# Reshaping a nanobody against ComFB

The patch of ComFB covered by this nanobody was largely helical, with a hydrophobic center formed by Val16, Ile19, Leu23 and Leu36, and polar His8 and Glu12 to one side. ComFB is a late competence development protein from Pseudomonadota.

Target sequence: MSVLEQIHNHHEGEVVEAIARHLKDHPGFAGDADVLGDIACLALNRLPPRYIRHSVDYAFYRSEQERLETARAIEEAVQYAFAFVTRREPR

Starting nanobody: QVQLVESGGGLVQAEGSLRLSCLVSGDFPYIFEMGWYRQAPGKQREFVARIILGVLIDYADSVRGRFTISKDNSKKTLYLQMGSLQPEDTAVYYCRLRSRGDYWGQGTQVTVSS

In silico complex, binder last:
């Protein structure tokens, strides 16, 4: 659907970047693309929803303090998601 | 609009080498996966190699040790260096980019003669 394709969670890009940084900091992660997708979902679900159509509008209204707080929240959400997935590996 | 254009295919003798290129253009919010897939006549498309999140590199068992995937972010280009080519590597090779959407190139033919 073209309308739904224009709507996205603004945190998606920053979450993907945070996951990539975590992988670089922790070489030897054994998960595959599906596990990384689960991690992204877990991280996004821990963040306040920010659905937008135009990224420029969101960036225009964010203060410096809001930007720093959001970056911290994204890092914490990604760290939680990695910990959650690795804790649940064994039965 | 995202477009992927493969190049570098052709005819090569067994044990030869080729380098495939995939030029990425257009706007996309992030890259989850960039990779190469191939389809031989009468067969299903199969995975060859991929880079996940710019960090994790994964190869199909049939090409491990012979093929190397890489990218050059400044040129927006994904590469597949293929060595020790065998006739069973003959296929159309497709570039794939997974972002918010899933994008495929039109393919480039690789033919390995005995």
């Amino acid at each position: 659907m073209s309308v739904l394709e224009q709507i996205h969670n603004h945190h998606e890009g920053e979450v993907v970047e945070a996951i990539a940084r975590h992988l670089k900091d922790h070489p030897g992660f054994a998960g595959d693309a599906d596990v990384l997708g689960d991690i992204a979902c877990l991280a996004l679900n821990r963040l306040p929803p920010r659905y937008i159509r135009h990224s420029v509008d969101y960036a225009f209204y964010r203060s410096e303090q809001e930007r720093l707080e959001t970056a911290r929240a994204i890092e914490e959400a990604v760290q939680y998601a990695f910990a959650f997935v690795t804790r649940r590996e064994p039965r | 609009q995202v477009q992927l254009v493969e190049s570098g295919g052709g005819l090569v003798q067994a044990e030869g080498s080729l380098r495939l290129s995939c030029l990425v253009s257009g706007d996309f919010p992030y890259i989850f996966e960039m990779g190469w897939y191939r389809q031989a006549p009468g067969k299903q498309r199969e995975f060859v190699a991929r880079i996940i999140l710019g960090v994790l590199i994964d190869y199909a068992d049939s090409v491990r040790g012979r093929f190397t995937i890489s990218k050059d972010n400044s040129k927006k280009t994904l590469y597949l260096q293929m060595g020790s080519l065998q006739p069973e590597d003959t296929a159309v090779y497709y570039c794939r980019l997974r972002s918010r959407g899933d994008y495929w190139g039109q393919g480039t033919q690789v033919t390995v003669s005995s």

All structures and binding outcomes here were computed, not measured. Numbering runs sequentially along each chain, without an antibody scheme. Each trial was compared with the parent sequence, the best design up to that point.

## Trial 1

Changing Leu56 to Ser in the nanobody's CDR2 was likely detrimental to binding. Leucine had rested against target Leu23, and the variant could not be placed reliably. Small, polar serine probably covered that greasy spot poorly.

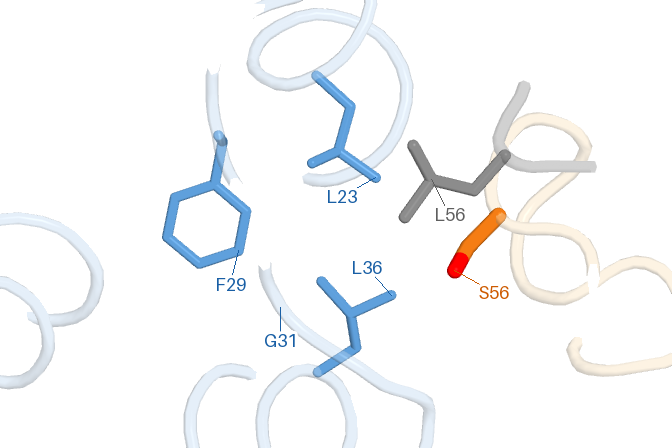
Leu56 to Ser near target Leu23, Phe29 and Leu36, with the old side chain gray, the new one orange and target residues blue. The close-ups each come from a single predicted structure, whose polar contacts are dashed; the text goes by what most predictions agree on, which may be fewer bonds.

## Trial 2

Together, Phe32 to Leu, Leu53 to Gln and Arg100 to His left the predicted hold much looser, with no dependable pose. In the parent, Phe32 (CDR1) met target Leu36, Leu53 (CDR2) lay against Ile19, Leu23 and Leu36, and Arg100 (CDR3) formed a salt bridge with target Glu12. Burying polar glutamine or giving up the charge pair could each have been costly.

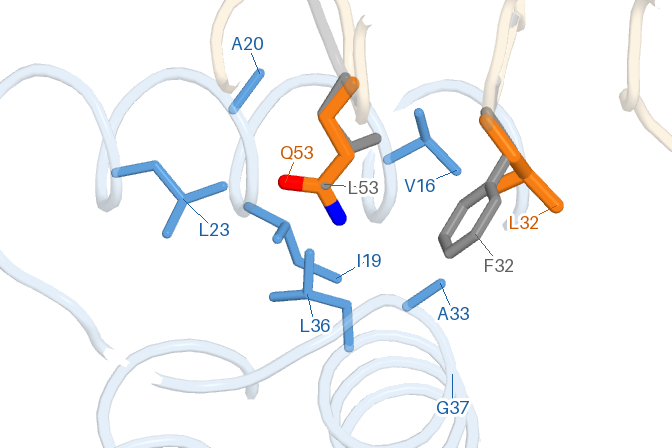
Leu53 to Gln and Phe32 to Leu, overlaid on the parent's pose near target Ile19, Leu23 and Leu36.

## Trial 3

The nanobody carrying only Phe32 to Leu showed a gain in predicted affinity. The side chain traded its contact with target Leu36 for one with Val16, perhaps because branched leucine fitted there better than a flat ring. This pointed to the other two substitutions as the trouble in trial 2. Leu32 joined the parent sequence.

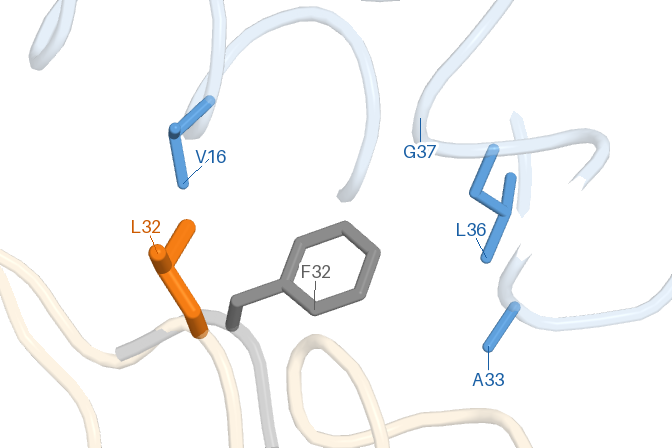
Phe32 to Leu beside target Val16 and Leu36.

## Trial 4

Computed affinity after Tyr30 to Ser turned out far lower. This CDR1 tyrosine had hydrogen-bonded to target Glu12 and covered Gly13 and Val16. Without it the pose became uncertain, suggesting that this particular parent relied on the ring's reach.

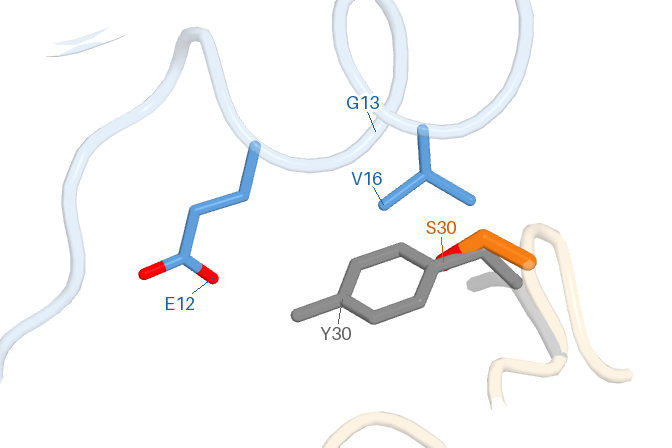
Tyr30 to Ser, overlaid on the parent's pose near target Glu12, Gly13 and Val16.

## Trial 5

Grafting Leu32 to Arg, Leu53 to Met and Arg100 to Asn onto the parent greatly loosened its modelled grip, and no trustworthy pose emerged. Both leucines had faced the target's hydrophobic center, an awkward place for arginine's charge. Asparagine also could not reproduce Arg100's salt bridge to target Glu12. Either problem might have contributed.

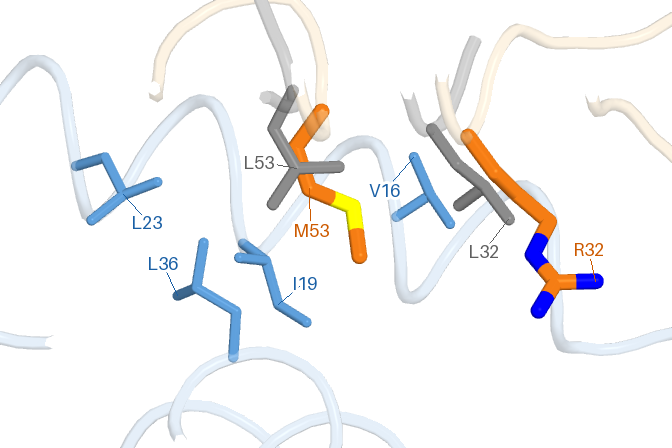
Leu53 to Met and Leu32 to Arg near target Val16, Ile19, Leu23 and Leu36.

## Trial 6

Here Arg50 to Lys, Leu53 to Phe and Leu56 to Glu, all in CDR2, lowered predicted binding. Lys50 merely grazed target Ala33, as arginine had. Phe53 exchanged target Leu23 for Val16, while the nanobody's Leu32 lost Val16, possibly crowded out by the ring. Glu56 met target Leu23 instead of Phe29 and Leu36, bringing a charge onto nonpolar surface.

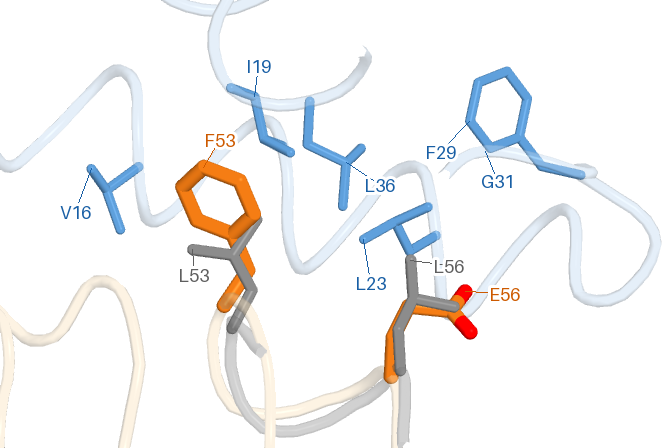
Leu53 to Phe and Leu56 to Glu near target Val16, Leu23, Phe29 and Leu36.

## Trial 7

The combination of Ile31 to Val, Ile52 to Leu and Leu53 to Met was likely beneficial. Position 31 still only brushed target Val16. Leu52 kept target Ala33 and added Leu36, while Met53 kept Ile19 and Leu36 but released Leu23. Better hydrophobic packing in CDR2 was a plausible cause, though no substitution was tested alone. All three were carried forward.

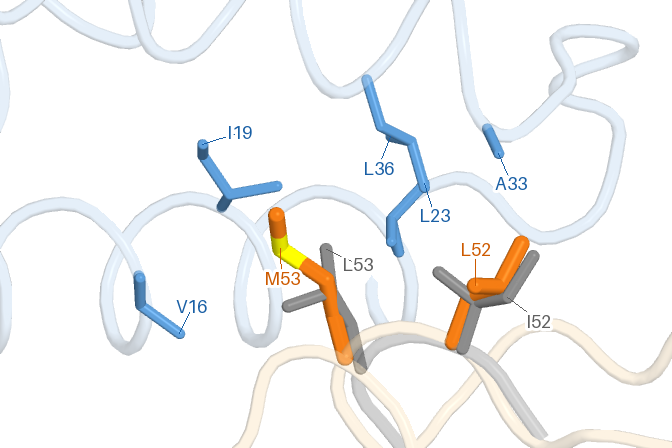
Leu53 to Met and Ile52 to Leu near target Ile19, Ala33 and Leu36.

## Trial 8

Met53 to Ala, Leu56 to Ser and Asp58 to Asn left the predicted hold about as it was. Ala53 sat against target Ala20 instead of Ile19 and Leu36. Ser56 only skimmed Leu23, where leucine had also reached Phe29 and Leu36, and position 58 newly grazed target Gly31.

Elsewhere, the nanobody's Arg50 and Leu52 both gained target Asp32, and Leu52 added Phe29, while Arg100 lost a hydrogen bond to target His8. Gains and losses seemed to cancel, and the parent was retained.

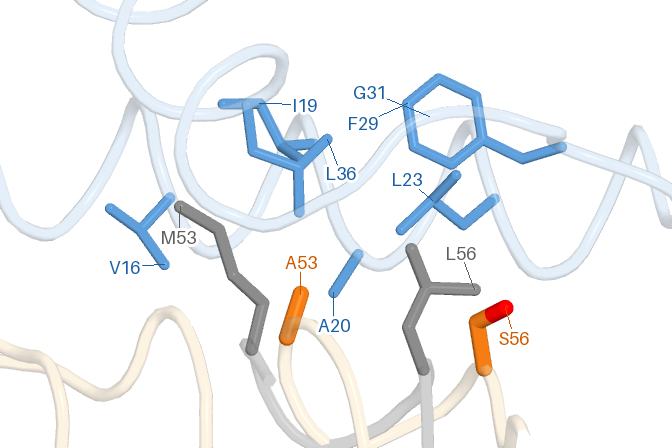
Met53 to Ala and Leu56 to Ser near target Ala20, Leu23, Phe29 and Leu36.

## Trial 9

With Leu56 to Ser alone, the nanobody showed a loss of predicted affinity. Packing against target Leu23, Phe29 and Leu36 gave way to glancing contacts with Leu23 and Gly31. By inference, Ala53, Asn58 or both had offset this cost in trial 8.

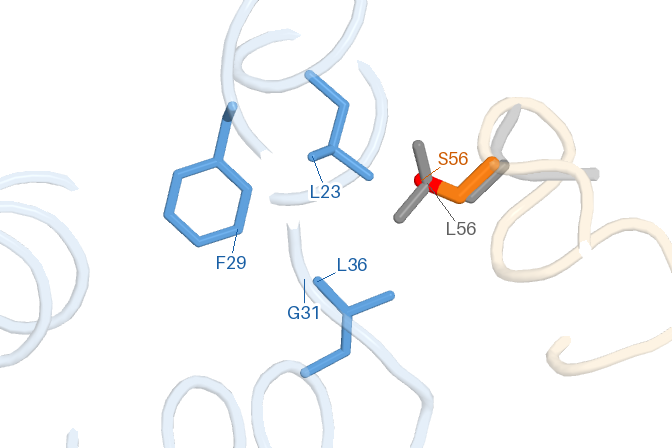
Leu56 to Ser near target Leu23, Phe29, Gly31 and Leu36.

## Trial 10

Computed affinity following Val55 to Pro, Leu56 to Tyr and Arg100 to Met came out far lower, without a reliable pose. Val55 had nestled against target Ala20, Leu23 and Lys24, with Leu56 alongside. Proline might have distorted CDR2, tyrosine might have been too bulky, and neutral methionine could not form a salt bridge with target Glu12.

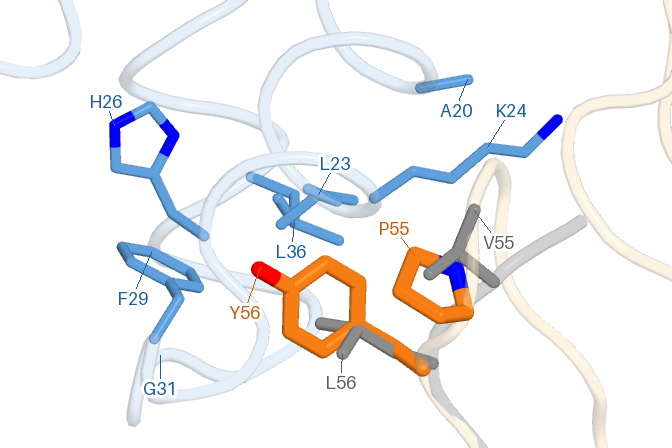
Leu56 to Tyr and Val55 to Pro, overlaid on the parent's pose near target Ala20, Leu23, Lys24 and Phe29.

## Trial 11

Adding Tyr30 to Ser, Met53 to Ala and Asp58 to Asn improved the modelled grip. Ser30 kept only target Val16, giving up Glu12 and Gly13. Ala53 again met target Ala20, and Asn58 brushed Gly31. The nanobody's Leu32 gained target Leu36, its Glu33 reached target Ala33, and its Arg50 hydrogen-bonded to the backbone of target Gly31. Meanwhile, its Leu56 lost Leu36, and its Arg100 lost the hydrogen bond to His8.

Smaller side chains may have let the loops settle differently, which could explain why Ser30 was tolerated here but not in trial 4. All three substitutions entered the parent sequence.

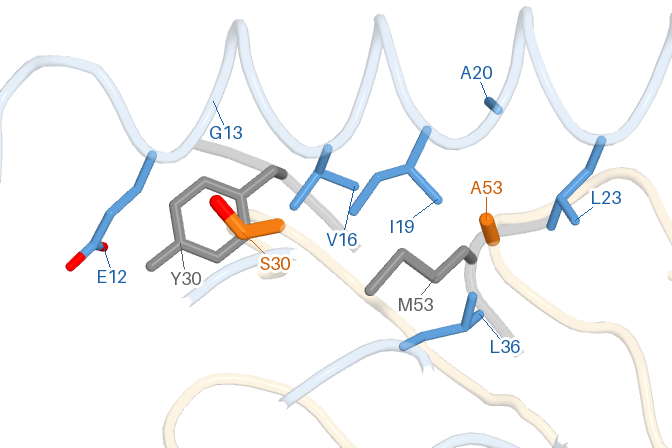
Met53 to Ala and Tyr30 to Ser near target Glu12, Val16, Ile19 and Ala20.

## Trial 12

Here Asp27 to Asn kept predicted binding roughly steady. Neither side chain at this CDR1 position made lasting contact with ComFB, so the charge probably mattered little. The parent kept Asp27.

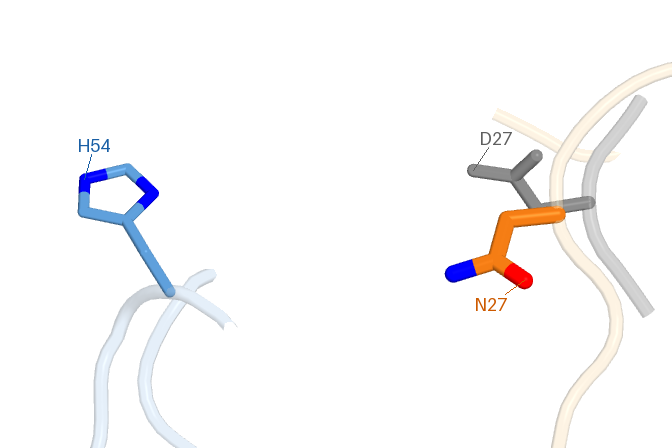
Asp27 to Asn, shown with target His54.

## Trial 13

Ser30 to Met, Leu32 to Tyr and Arg98 to Tyr were likely very detrimental as a set. Met30 added target Glu12, and Tyr32 left Val16 to spread over Ala33, Leu36, Gly37 and Ala40. In CDR3, Tyr98 replaced a salt bridge to target Asp34 with a hydrogen bond. The nanobody also lost Glu33's contact and Arg50's bond to the target backbone. The added bulk apparently could not repay these losses.

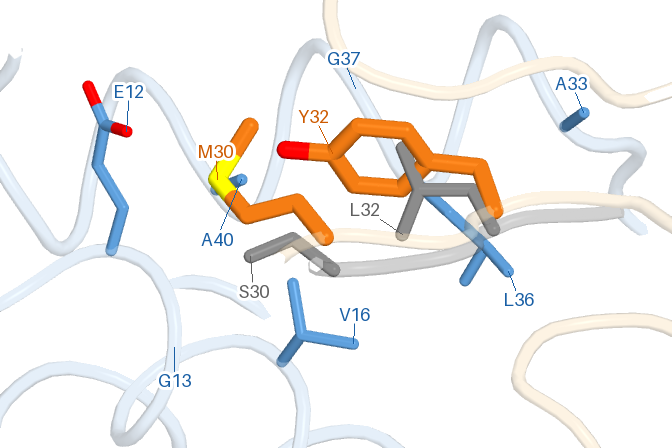
Leu32 to Tyr and Ser30 to Met near target Glu12, Val16, Leu36 and Ala40.

## Trial 14

Ser30 to His, Leu56 to Arg and Arg100 to Leu left the predicted hold much looser and the pose unresolved. Ser30 had touched target Val16, and Leu56 had lain against Leu23, Pro27 and Phe29, poor company for a charge. Arg100 had engaged the backbone of target Ile7 as well as His8 and Glu12, polar work that leucine's side chain could not do.

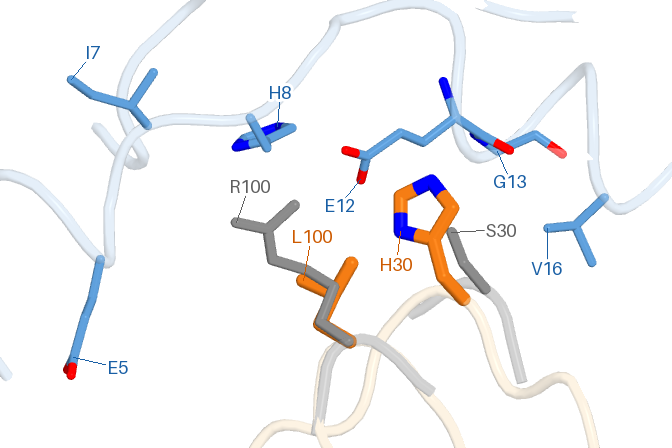
Arg100 to Leu and Ser30 to His, overlaid on the parent's pose near target Ile7, His8, Glu12 and Val16.

## Trial 15

The nanobody carrying Leu32 to Trp, Val55 to Glu and Arg98 to Lys showed a large loss of predicted affinity. Trp32 added target Ile19, Gly37 and Ala40, and Glu55 gained a salt bridge to target Lys24. Lys98, although still positive, lost steady contact with target Ala33 and Asp34, and the nanobody's Glu33 and Arg50 lost contacts too. The large ring may have wedged this edge apart, or lysine may have lacked arginine's reach.

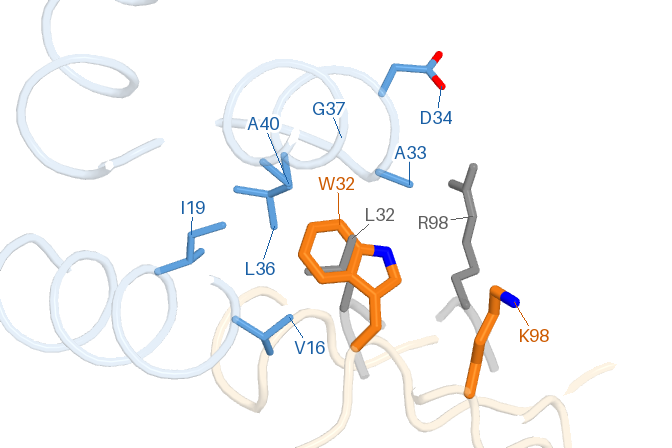
Leu32 to Trp and Arg98 to Lys near target Val16, Ala33, Asp34 and Leu36.

## Trial 16

Computed affinity after Ser30 to Asn, Leu56 to Asn and Arg98 to Tyr ended up far lower. Asn30 still touched target Val16, but Asn56 kept only Leu23, losing Pro27 and Phe29. Tyr98 retained target Ala33 without the salt bridge to Asp34. Thinner hydrophobic cover and the missing charge pair were both plausible causes.

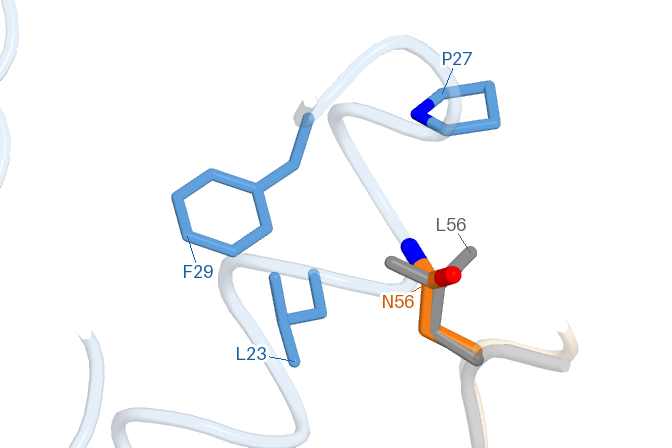
Leu56 to Asn near target Leu23, Pro27 and Phe29.

## What ComFB wants from a binder

The best design came from trial 11 and carried Ser30, Val31, Leu32, Leu52, Ala53 and Asn58. It was predicted to bind far better than the starting nanobody, with moderate confidence in the modelled interface.

Final nanobody: QVQLVESGGGLVQAEGSLRLSCLVSGDFPSVLEMGWYRQAPGKQREFVARILAGVLINYADSVRGRFTISKDNSKKTLYLQMGSLQPEDTAVYYCRLRSRGDYWGQGTQVTVSS

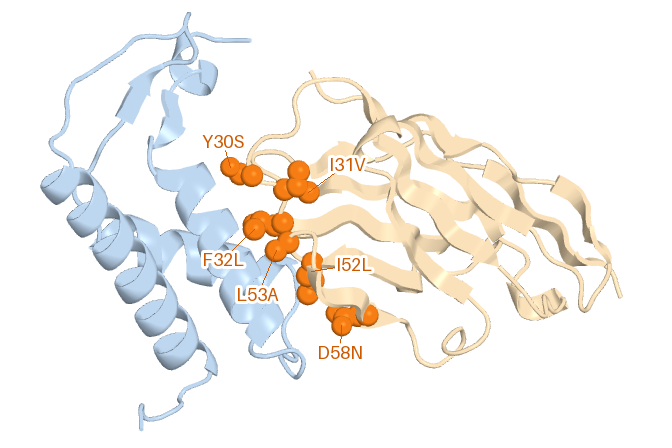
The final complex, with ComFB pale blue, the nanobody pale orange and side chains that differ from the start as orange spheres.

The predictions favored medium-sized aliphatic side chains over the hydrophobic center: nanobody Leu32 against target Val16 and Leu36, Leu52 against Phe29, Ala33 and Leu36, and Val55 and Leu56 around Leu23. Single substitutions supported the leucines at 32 and 56 most directly. Small residues at nanobody positions 30 and 53 were favored in combination, although Ser30 alone fared badly in an earlier parent.

Around that center, the predictions favored nanobody arginines: Arg100 paired with target Glu12, Arg98 with Asp34, and Arg50 with the Gly31 backbone. Every variant replacing one fared worse, though always alongside other substitutions. They argued against removing those arginines, putting aromatic rings at nanobody position 32, or placing polar or charged side chains at position 56.